Student: The target is a DUF4139 domain-containing protein from Chloroflexota.

Target sequence: MGDKRRIHYGYKIEIENLRDTPQTIFVRDHIPVPRDEQIKVKLEASEPKPSEQSNLNQLEWKMTINANSKQTIKYEFSVEHPRVMDVVGLP

Starting nanobody, numbered sequentially: QVQLQESGGGLVQPGGSLRLSCAASGTSSISHATGWYRQAPGKERELVASILAGGRIIYAESVEGRFTISRDNVKNTLYLQMNSLKPEDTAMYYCRDKFTESWGQGTQVTVSS

In silico complex, binder last:
């Protein structure tokens, strides 16, 4: 679309369990909250999927990490807005 | 030589609160991925809470809702506010900088009536 701009953001989160037994953790992050109906923010992908996404675009993963192991979260979101609009608060 | 220095441990009653501090210096920086770990006698070190470089926060399930991790980049200091302490929280608490893979010397927290 010529009248709109779409920006993609990708993130990787690595977590390590140093114990000899599994450990359950909560990982918290967020993505932008649109302040105008013409701004669209969408979580495009997440592996693993978040356990929860709030109305304020707070993301939470509840995960159990195996003994002496690392776990990775990868997620991507997009922000779409009219090209004529100045948008603040982006990464 | 010491690049991470913990403080604020002590003896408290169940239900009490403590605030731990970790001052970073030298090659260590709180703006890196940093966190708190703990080790009870006879157990392995376990993650308690961490702030990652992008500001993402991790909590162990055992402390979620009771502990709050924060940092002050001007003072290069990591904090752990510990509320509603339980005897199970008794441990040596360590600060870690994952970028440099550095550990502090630890500060003892003892929760006992």
């Amino acid at each position: 679309m010529g009248d709109k701009r779409r920006i993609h953001y990708g993130y990787k989160i690595e977590i390590e369990n140093l114990r000899d037994t599994p450990q359950t953790i909560f990982v918290r992050d967020h993505i932008p909250v649109p302040r105008d109906e013409q701004i669209k923010v969408k979580l495009e992908a997440s592996e693993p999927k978040p356990s929860e996404q709030s109305n304020l675009n707070q993301l939470e993963w509840k995960m159990t990490i195996n003994a002496n192991s690392k776990q990775t979260i990868k997620y991507e979101f997009s922000v779409e807005h009219p090209r004529v609009m100045d948008v603040v608060g982006l990464p | 030589q010491v690049q991470l220095q913990e403080s604020g441990g002590g003896l408290v009653q169940p239900g009490g609160s403590l605030r731990l501090s970790c001052a970073a210096s030298g090659t260590s920086s709180i703006s890196h991925a940093t966190g708190w770990y703990r080790q009870a006698p006879g157990k392995e070190r376990e993650l308690v809470a961490s702030i990652l470089a992008g500001g993402r926060i991790i909590y162990a399930e055992s402390v979620e809702g009771r502990f709050t991790i924060s940092r002050d980049n001007v003072k290069n200091t990591l904090y752990l506010q510990m509320n509603s302490l339980k005897p199970e929280d008794t441990a040596m608490y360590y600060c870690r900088d994952k970028f440099t893979e550095s550990w502090g010397q630890g500060t003892q927290v003892t929760v006992s009536s």

Tutor: Nothing here is measured; all structures and effects on binding are computed predictions.

Student: Does mutating the binder's isoleucine 58 to threonine tighten binding?

Tutor: No, predicted binding is far weaker. Ile58, in the CDR2 loop, nestles against the target's Ile15, Ile25 and Val27. With threonine, no reliable complex emerges, probably because a smaller, polar side chain suits that greasy patch poorly.

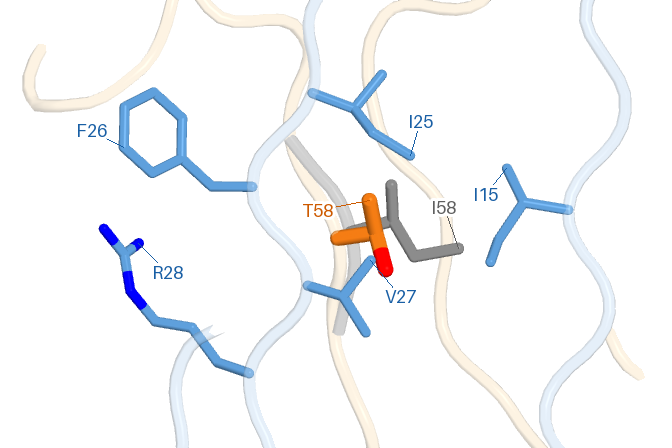
Isoleucine 58 to threonine, overlaid on the earlier pose near Ile15, Ile25 and Val27, with the old side chain gray, the new orange and target residues blue. Dashes in these pictures mark polar contacts in a single prediction; the text counts only contacts that most of the models share.

Student: How does arginine 56 to aspartate, with lysine 98 to asparagine, fare?

Tutor: Far worse in the prediction, with no dependable pose. Arg56 lay against the target's Tyr11 and Ile13 and formed a salt bridge with Asp29, which aspartate might repel. Lys98, in CDR3, only grazed the target, but the two effects cannot be separated.

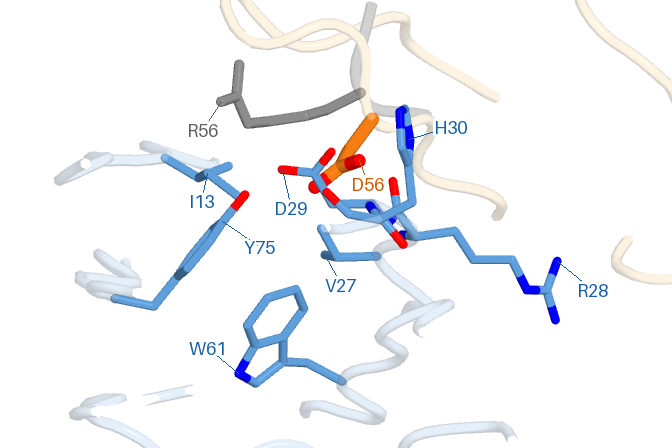
Arginine 56 to aspartate, overlaid on the earlier pose near the target's Ile13 and Asp29.

Student: Does isoleucine 57 to valine reduce affinity?

Tutor: No, it raises predicted affinity, and this mutant becomes the running best. Val57 keeps the backbone hydrogen bond to the target's Arg28 and now also rests against that residue, perhaps because the shorter side chain fits more comfortably.

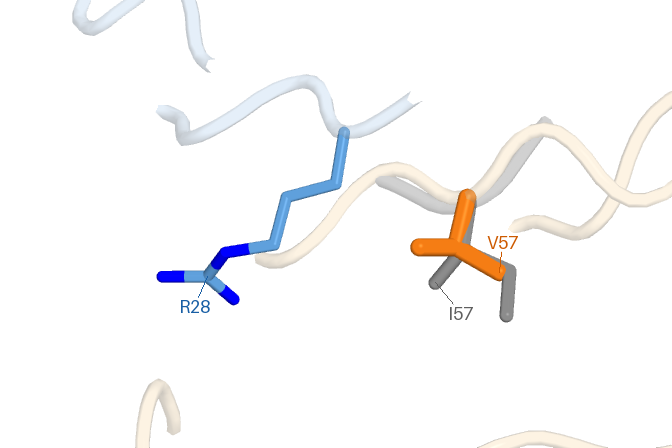
Isoleucine 57 to valine, beside the target's Arg28.

Student: Does glycine 54 to arginine, with tyrosine 59 to tryptophan, enhance binding?

Tutor: Yes, in the model, and both carry forward. Gly54 only brushed the target's His30, whereas Arg54 lies against Tyr11. Trp59 retains the backbone bond to the target's Phe26 and spreads its larger ring over Phe26, Arg28 and Glu60. The binder's Val57 and Glu64 lose side-chain contact with Arg28. Either mutation, or both, could supply the gain.

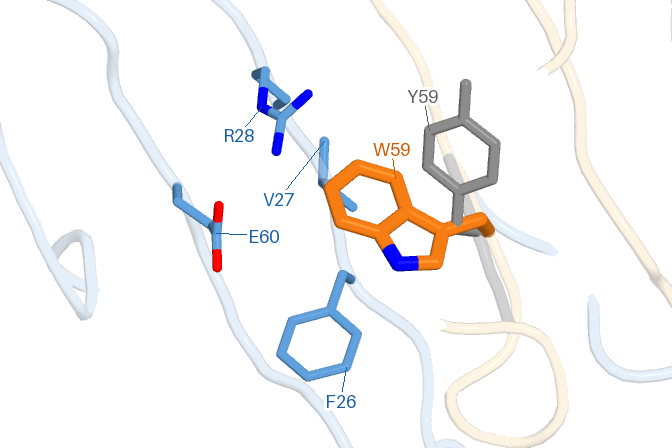
Tyrosine 59 to tryptophan, near the target's Phe26, Arg28 and Glu60.

Student: Does valine 57 to threonine damage the interface?

Tutor: No, predicted binding holds, and valine stays. The backbone bond to the target's Arg28 survives. The binder's Glu64 regains its salt bridge with Arg28 while Trp59 loses its packing on Phe26 and Arg28, changes that may cancel.

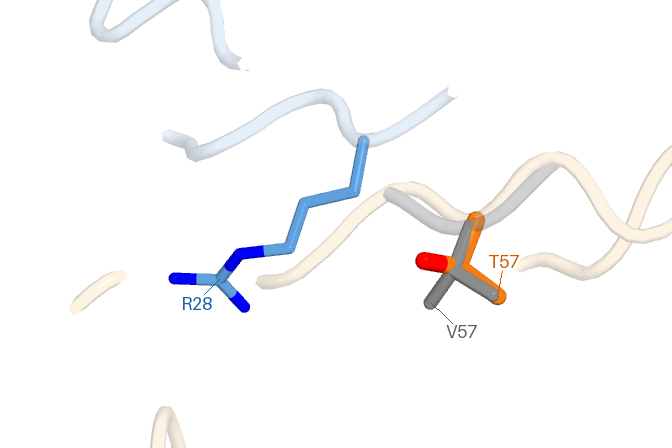
Valine 57 to threonine, beside the target's Arg28.

Student: Does the arginine 56 to proline mutant bind more tightly than the running best?

Tutor: Yes, it is predicted to, and it becomes the running best. Proline gives up the salt bridge with the target's Asp29 but still touches Asp29 and Ile13, and the binder's Leu52 regains contact with Ile13. Proline's ring may stiffen CDR2 in a useful shape.

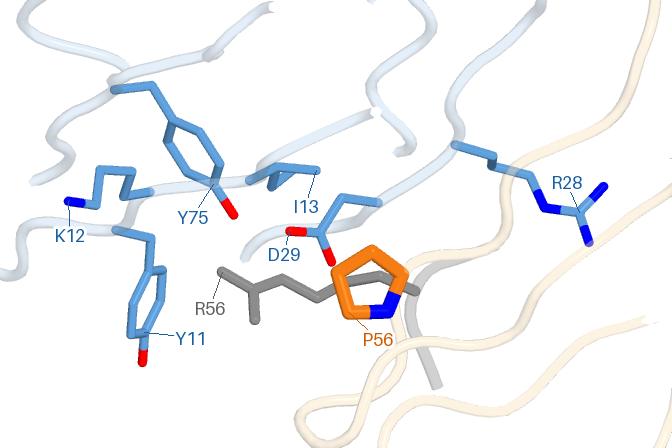
Arginine 56 to proline, near the target's Ile13 and Asp29.

Student: How does lysine 98 to arginine compare?

Tutor: About equally in the model, so lysine stays. In the running best, Lys98 forms a salt bridge with the target's Glu16. Arginine instead hydrogen-bonds to the backbone of Glu14, apparently an even trade.

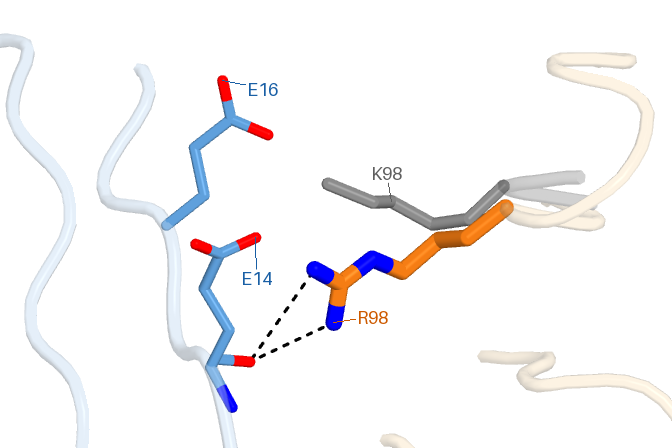
Lysine 98 to arginine, near the target's Glu14 and Glu16.

Student: Does arginine 54 to valine, with valine 57 to serine, reduce affinity?

Tutor: Yes, predicted affinity falls sharply. Arg54 by now both leans on the target's Tyr11 and pairs with Asp29; valine makes no lasting contact. Ser57 keeps the backbone bond, but the binder's Leu52 and Lys98 lose their partners, Ile13 and Glu16. This mutant alone cannot apportion the loss.

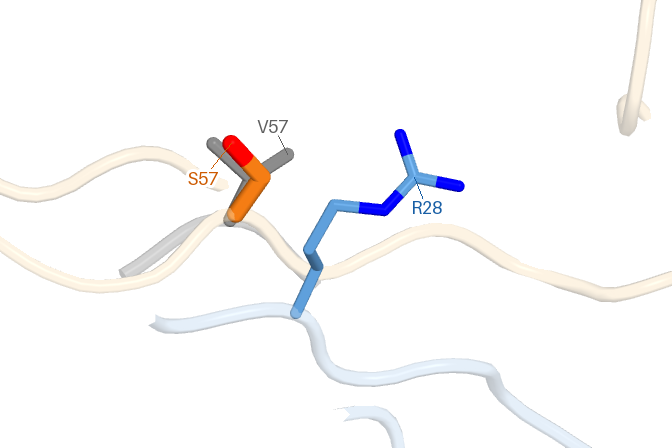
Valine 57 to serine, beside the target's Arg28.

Student: Does isoleucine 58 to leucine enhance binding?

Tutor: No, computed binding is unaltered. Leucine covers the same target residues, Ile15, Ile25 and Val27, so the patch seems tolerant of different branching. The binder's Leu47 gains contact with Ile25, while its Glu44 loses a hydrogen bond to the target's Asp20. Isoleucine stays.

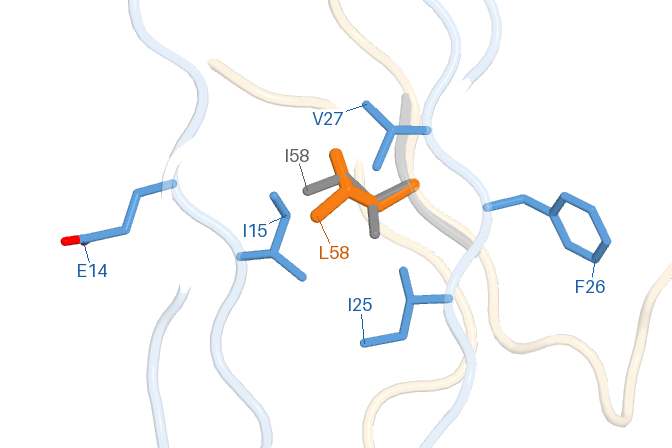
Isoleucine 58 to leucine, near the target's Ile15, Ile25 and Val27.

Student: Does isoleucine 58 to methionine damage the interface?

Tutor: No, binding is expected to hold, with no gain. Flexible, nonpolar methionine reaches the same three target residues, and the binder's Leu47 again meets Ile25. Hydrophobic bulk appears to matter more here than exact shape.

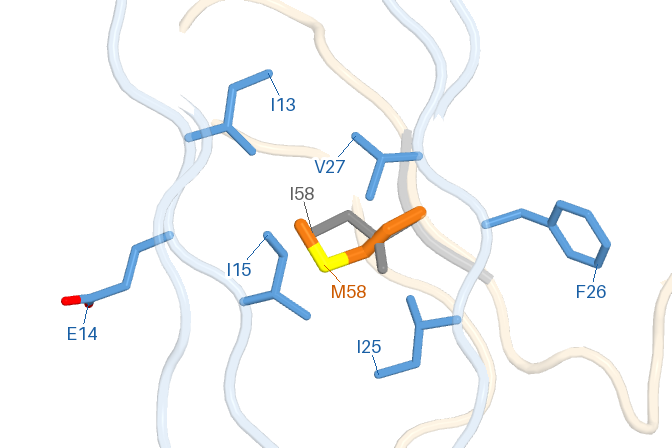
Isoleucine 58 to methionine, near the target's Ile15, Ile25 and Val27.

Student: Does arginine 54 to asparagine, with tryptophan 59 to tyrosine, tighten binding?

Tutor: No, modelled binding is much weaker. Short, neutral Asn54 holds neither Tyr11 nor Asp29 on the target. Tyr59 keeps the backbone bond but lacks tryptophan's packing on Phe26 and Arg28. The binder's Glu64 recovers its salt bridge with Arg28, seemingly too little to offset the combined losses.

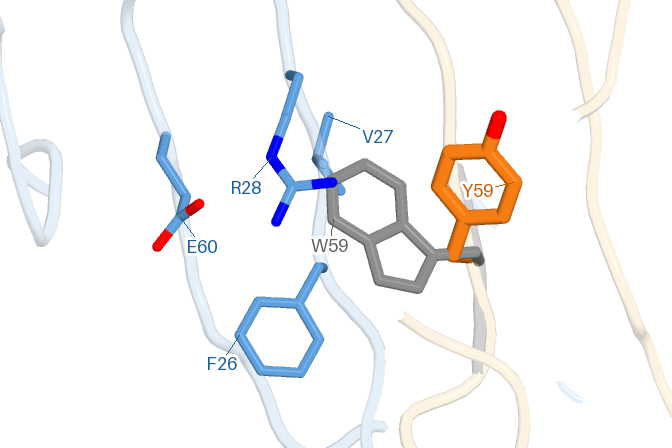
Tryptophan 59 to tyrosine, near the target's Phe26 and Arg28.

Student: How does valine 57 to leucine fare?

Tutor: About equally in the prediction, so valine remains. Both bond to the target's Arg28 through the backbone, which may explain the tolerance. The contacts do not explain why isoleucine did less well earlier.

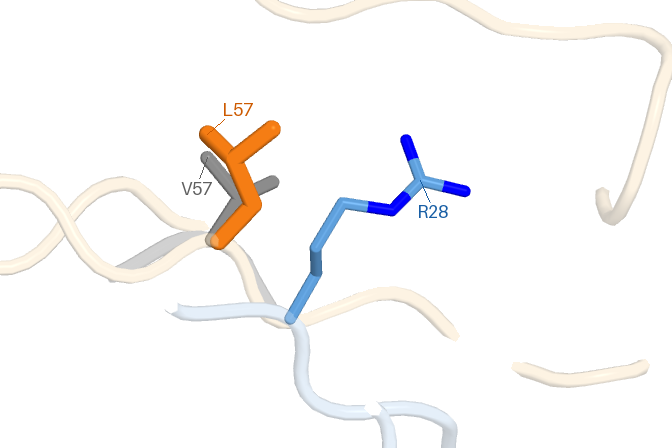
Valine 57 to leucine, beside the target's Arg28.

Student: Does isoleucine 58 to asparagine reduce affinity?

Tutor: Yes, predicted affinity drops greatly, and no trustworthy pose remains. Burying an amide against the target's Ile15, Ile25 and Val27 would probably leave its hydrogen-bonding groups unsatisfied, echoing the result with threonine.

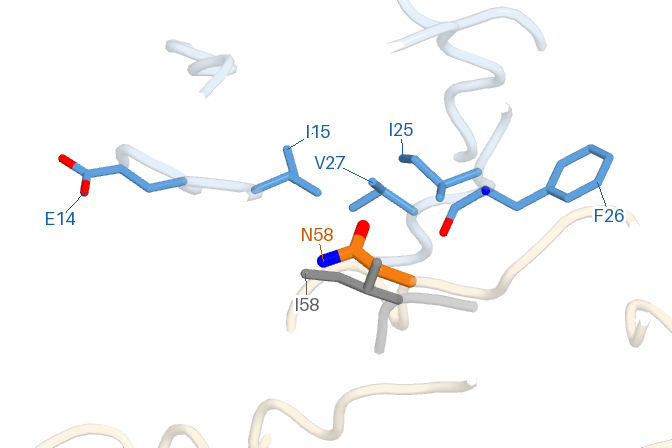
Isoleucine 58 to asparagine, overlaid on the earlier pose near the target's Ile15, Ile25 and Val27.

Student: Does leucine 52 to glycine, with valine 57 to glutamate, enhance binding?

Tutor: No, predicted binding is about the same, and neither carries forward. Gly52 lets go of the target's Ile13, which the binder's Ile58 now touches. Glu57 adds a salt bridge to its backbone bond with Arg28. The binder's Lys98 shifts from the target's Glu16 to the backbone of Glu14, while framework Tyr37 hydrogen-bonds to Glu16. Gains and losses may balance.

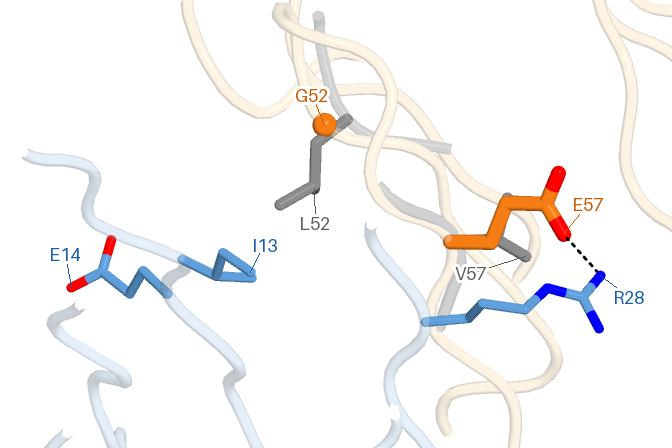
Valine 57 to glutamate and leucine 52 to glycine, near the target's Ile13 and Arg28.

Student: Does arginine 54 to tyrosine, with lysine 98 to asparagine, damage the interface?

Tutor: Yes, the model suggests binding suffers. Neither new side chain makes steady contact, so salt bridges to the target's Asp29 and Glu16 vanish, along with packing on Tyr11. Losing either positive charge could contribute.

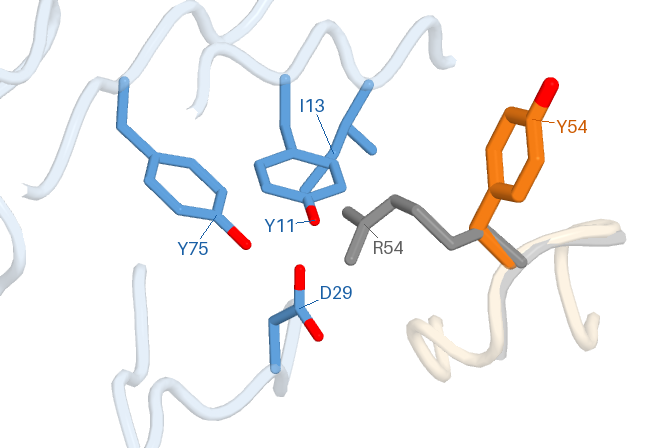
Arginine 54 to tyrosine, near the target's Tyr11 and Asp29.

Student: Does arginine 54 to valine alone tighten binding?

Tutor: No, predicted binding is weaker. Valine loses the target's Tyr11 and Asp29, and the binder's Leu52 and Lys98 again lose their contacts. This isolates the value of Arg54. The drop is smaller than with Ser57 included, suggesting that serine added its own cost.

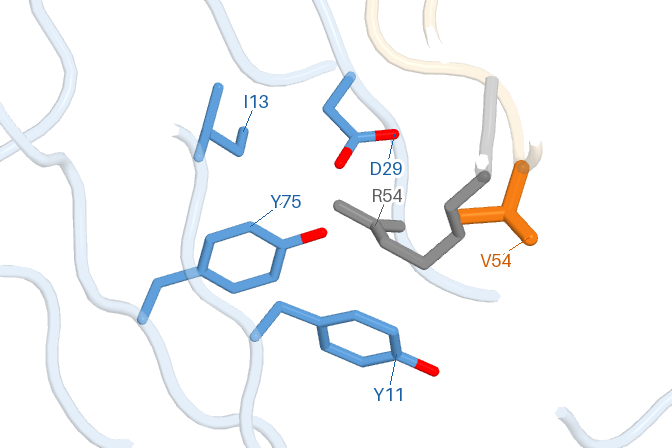
Arginine 54 to valine, near the target's Tyr11 and Asp29.

Student: Which design is best overall?

Tutor: The one carrying Arg54, Pro56, Val57 and Trp59, all in CDR2. It has a confidently modelled interface and is predicted to bind far better than the starting nanobody.

Final sequence: QVQLQESGGGLVQPGGSLRLSCAASGTSSISHATGWYRQAPGKERELVASILARGPVIWAESVEGRFTISRDNVKNTLYLQMNSLKPEDTAMYYCRDKFTESWGQGTQVTVSS

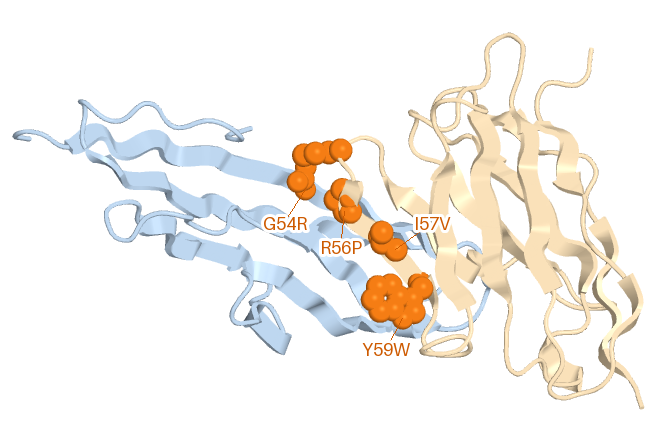
The final complex, with the target pale blue, the binder pale orange and side chains that differ from the start as orange spheres.

Student: What does this target want from a binder?

Tutor: The predictions favor a binder that runs along its strand, with positions 57, 59 and 61 making backbone hydrogen bonds to the target's Arg28, Phe26 and Thr24. Position 58 needs a sizeable hydrophobic side chain: isoleucine, leucine or methionine. Arginine suits 54, reaching the target's Tyr11 and Asp29, and proline suits 56. Tryptophan at 59 covers Phe26 and Arg28, though it was never tested alone. Position 57 accepts valine, threonine or leucine, and 98 accepts lysine or arginine.

Unmutated binder residues complete the modelled interface: Tyr37 and Trp103 against the target's Leu18, Glu46 paired with Arg19, and Arg96 with Glu16. The predictions argue against polar residues at 58 and against giving up Arg54, and, less certainly, against aspartate at 56 or serine at 57.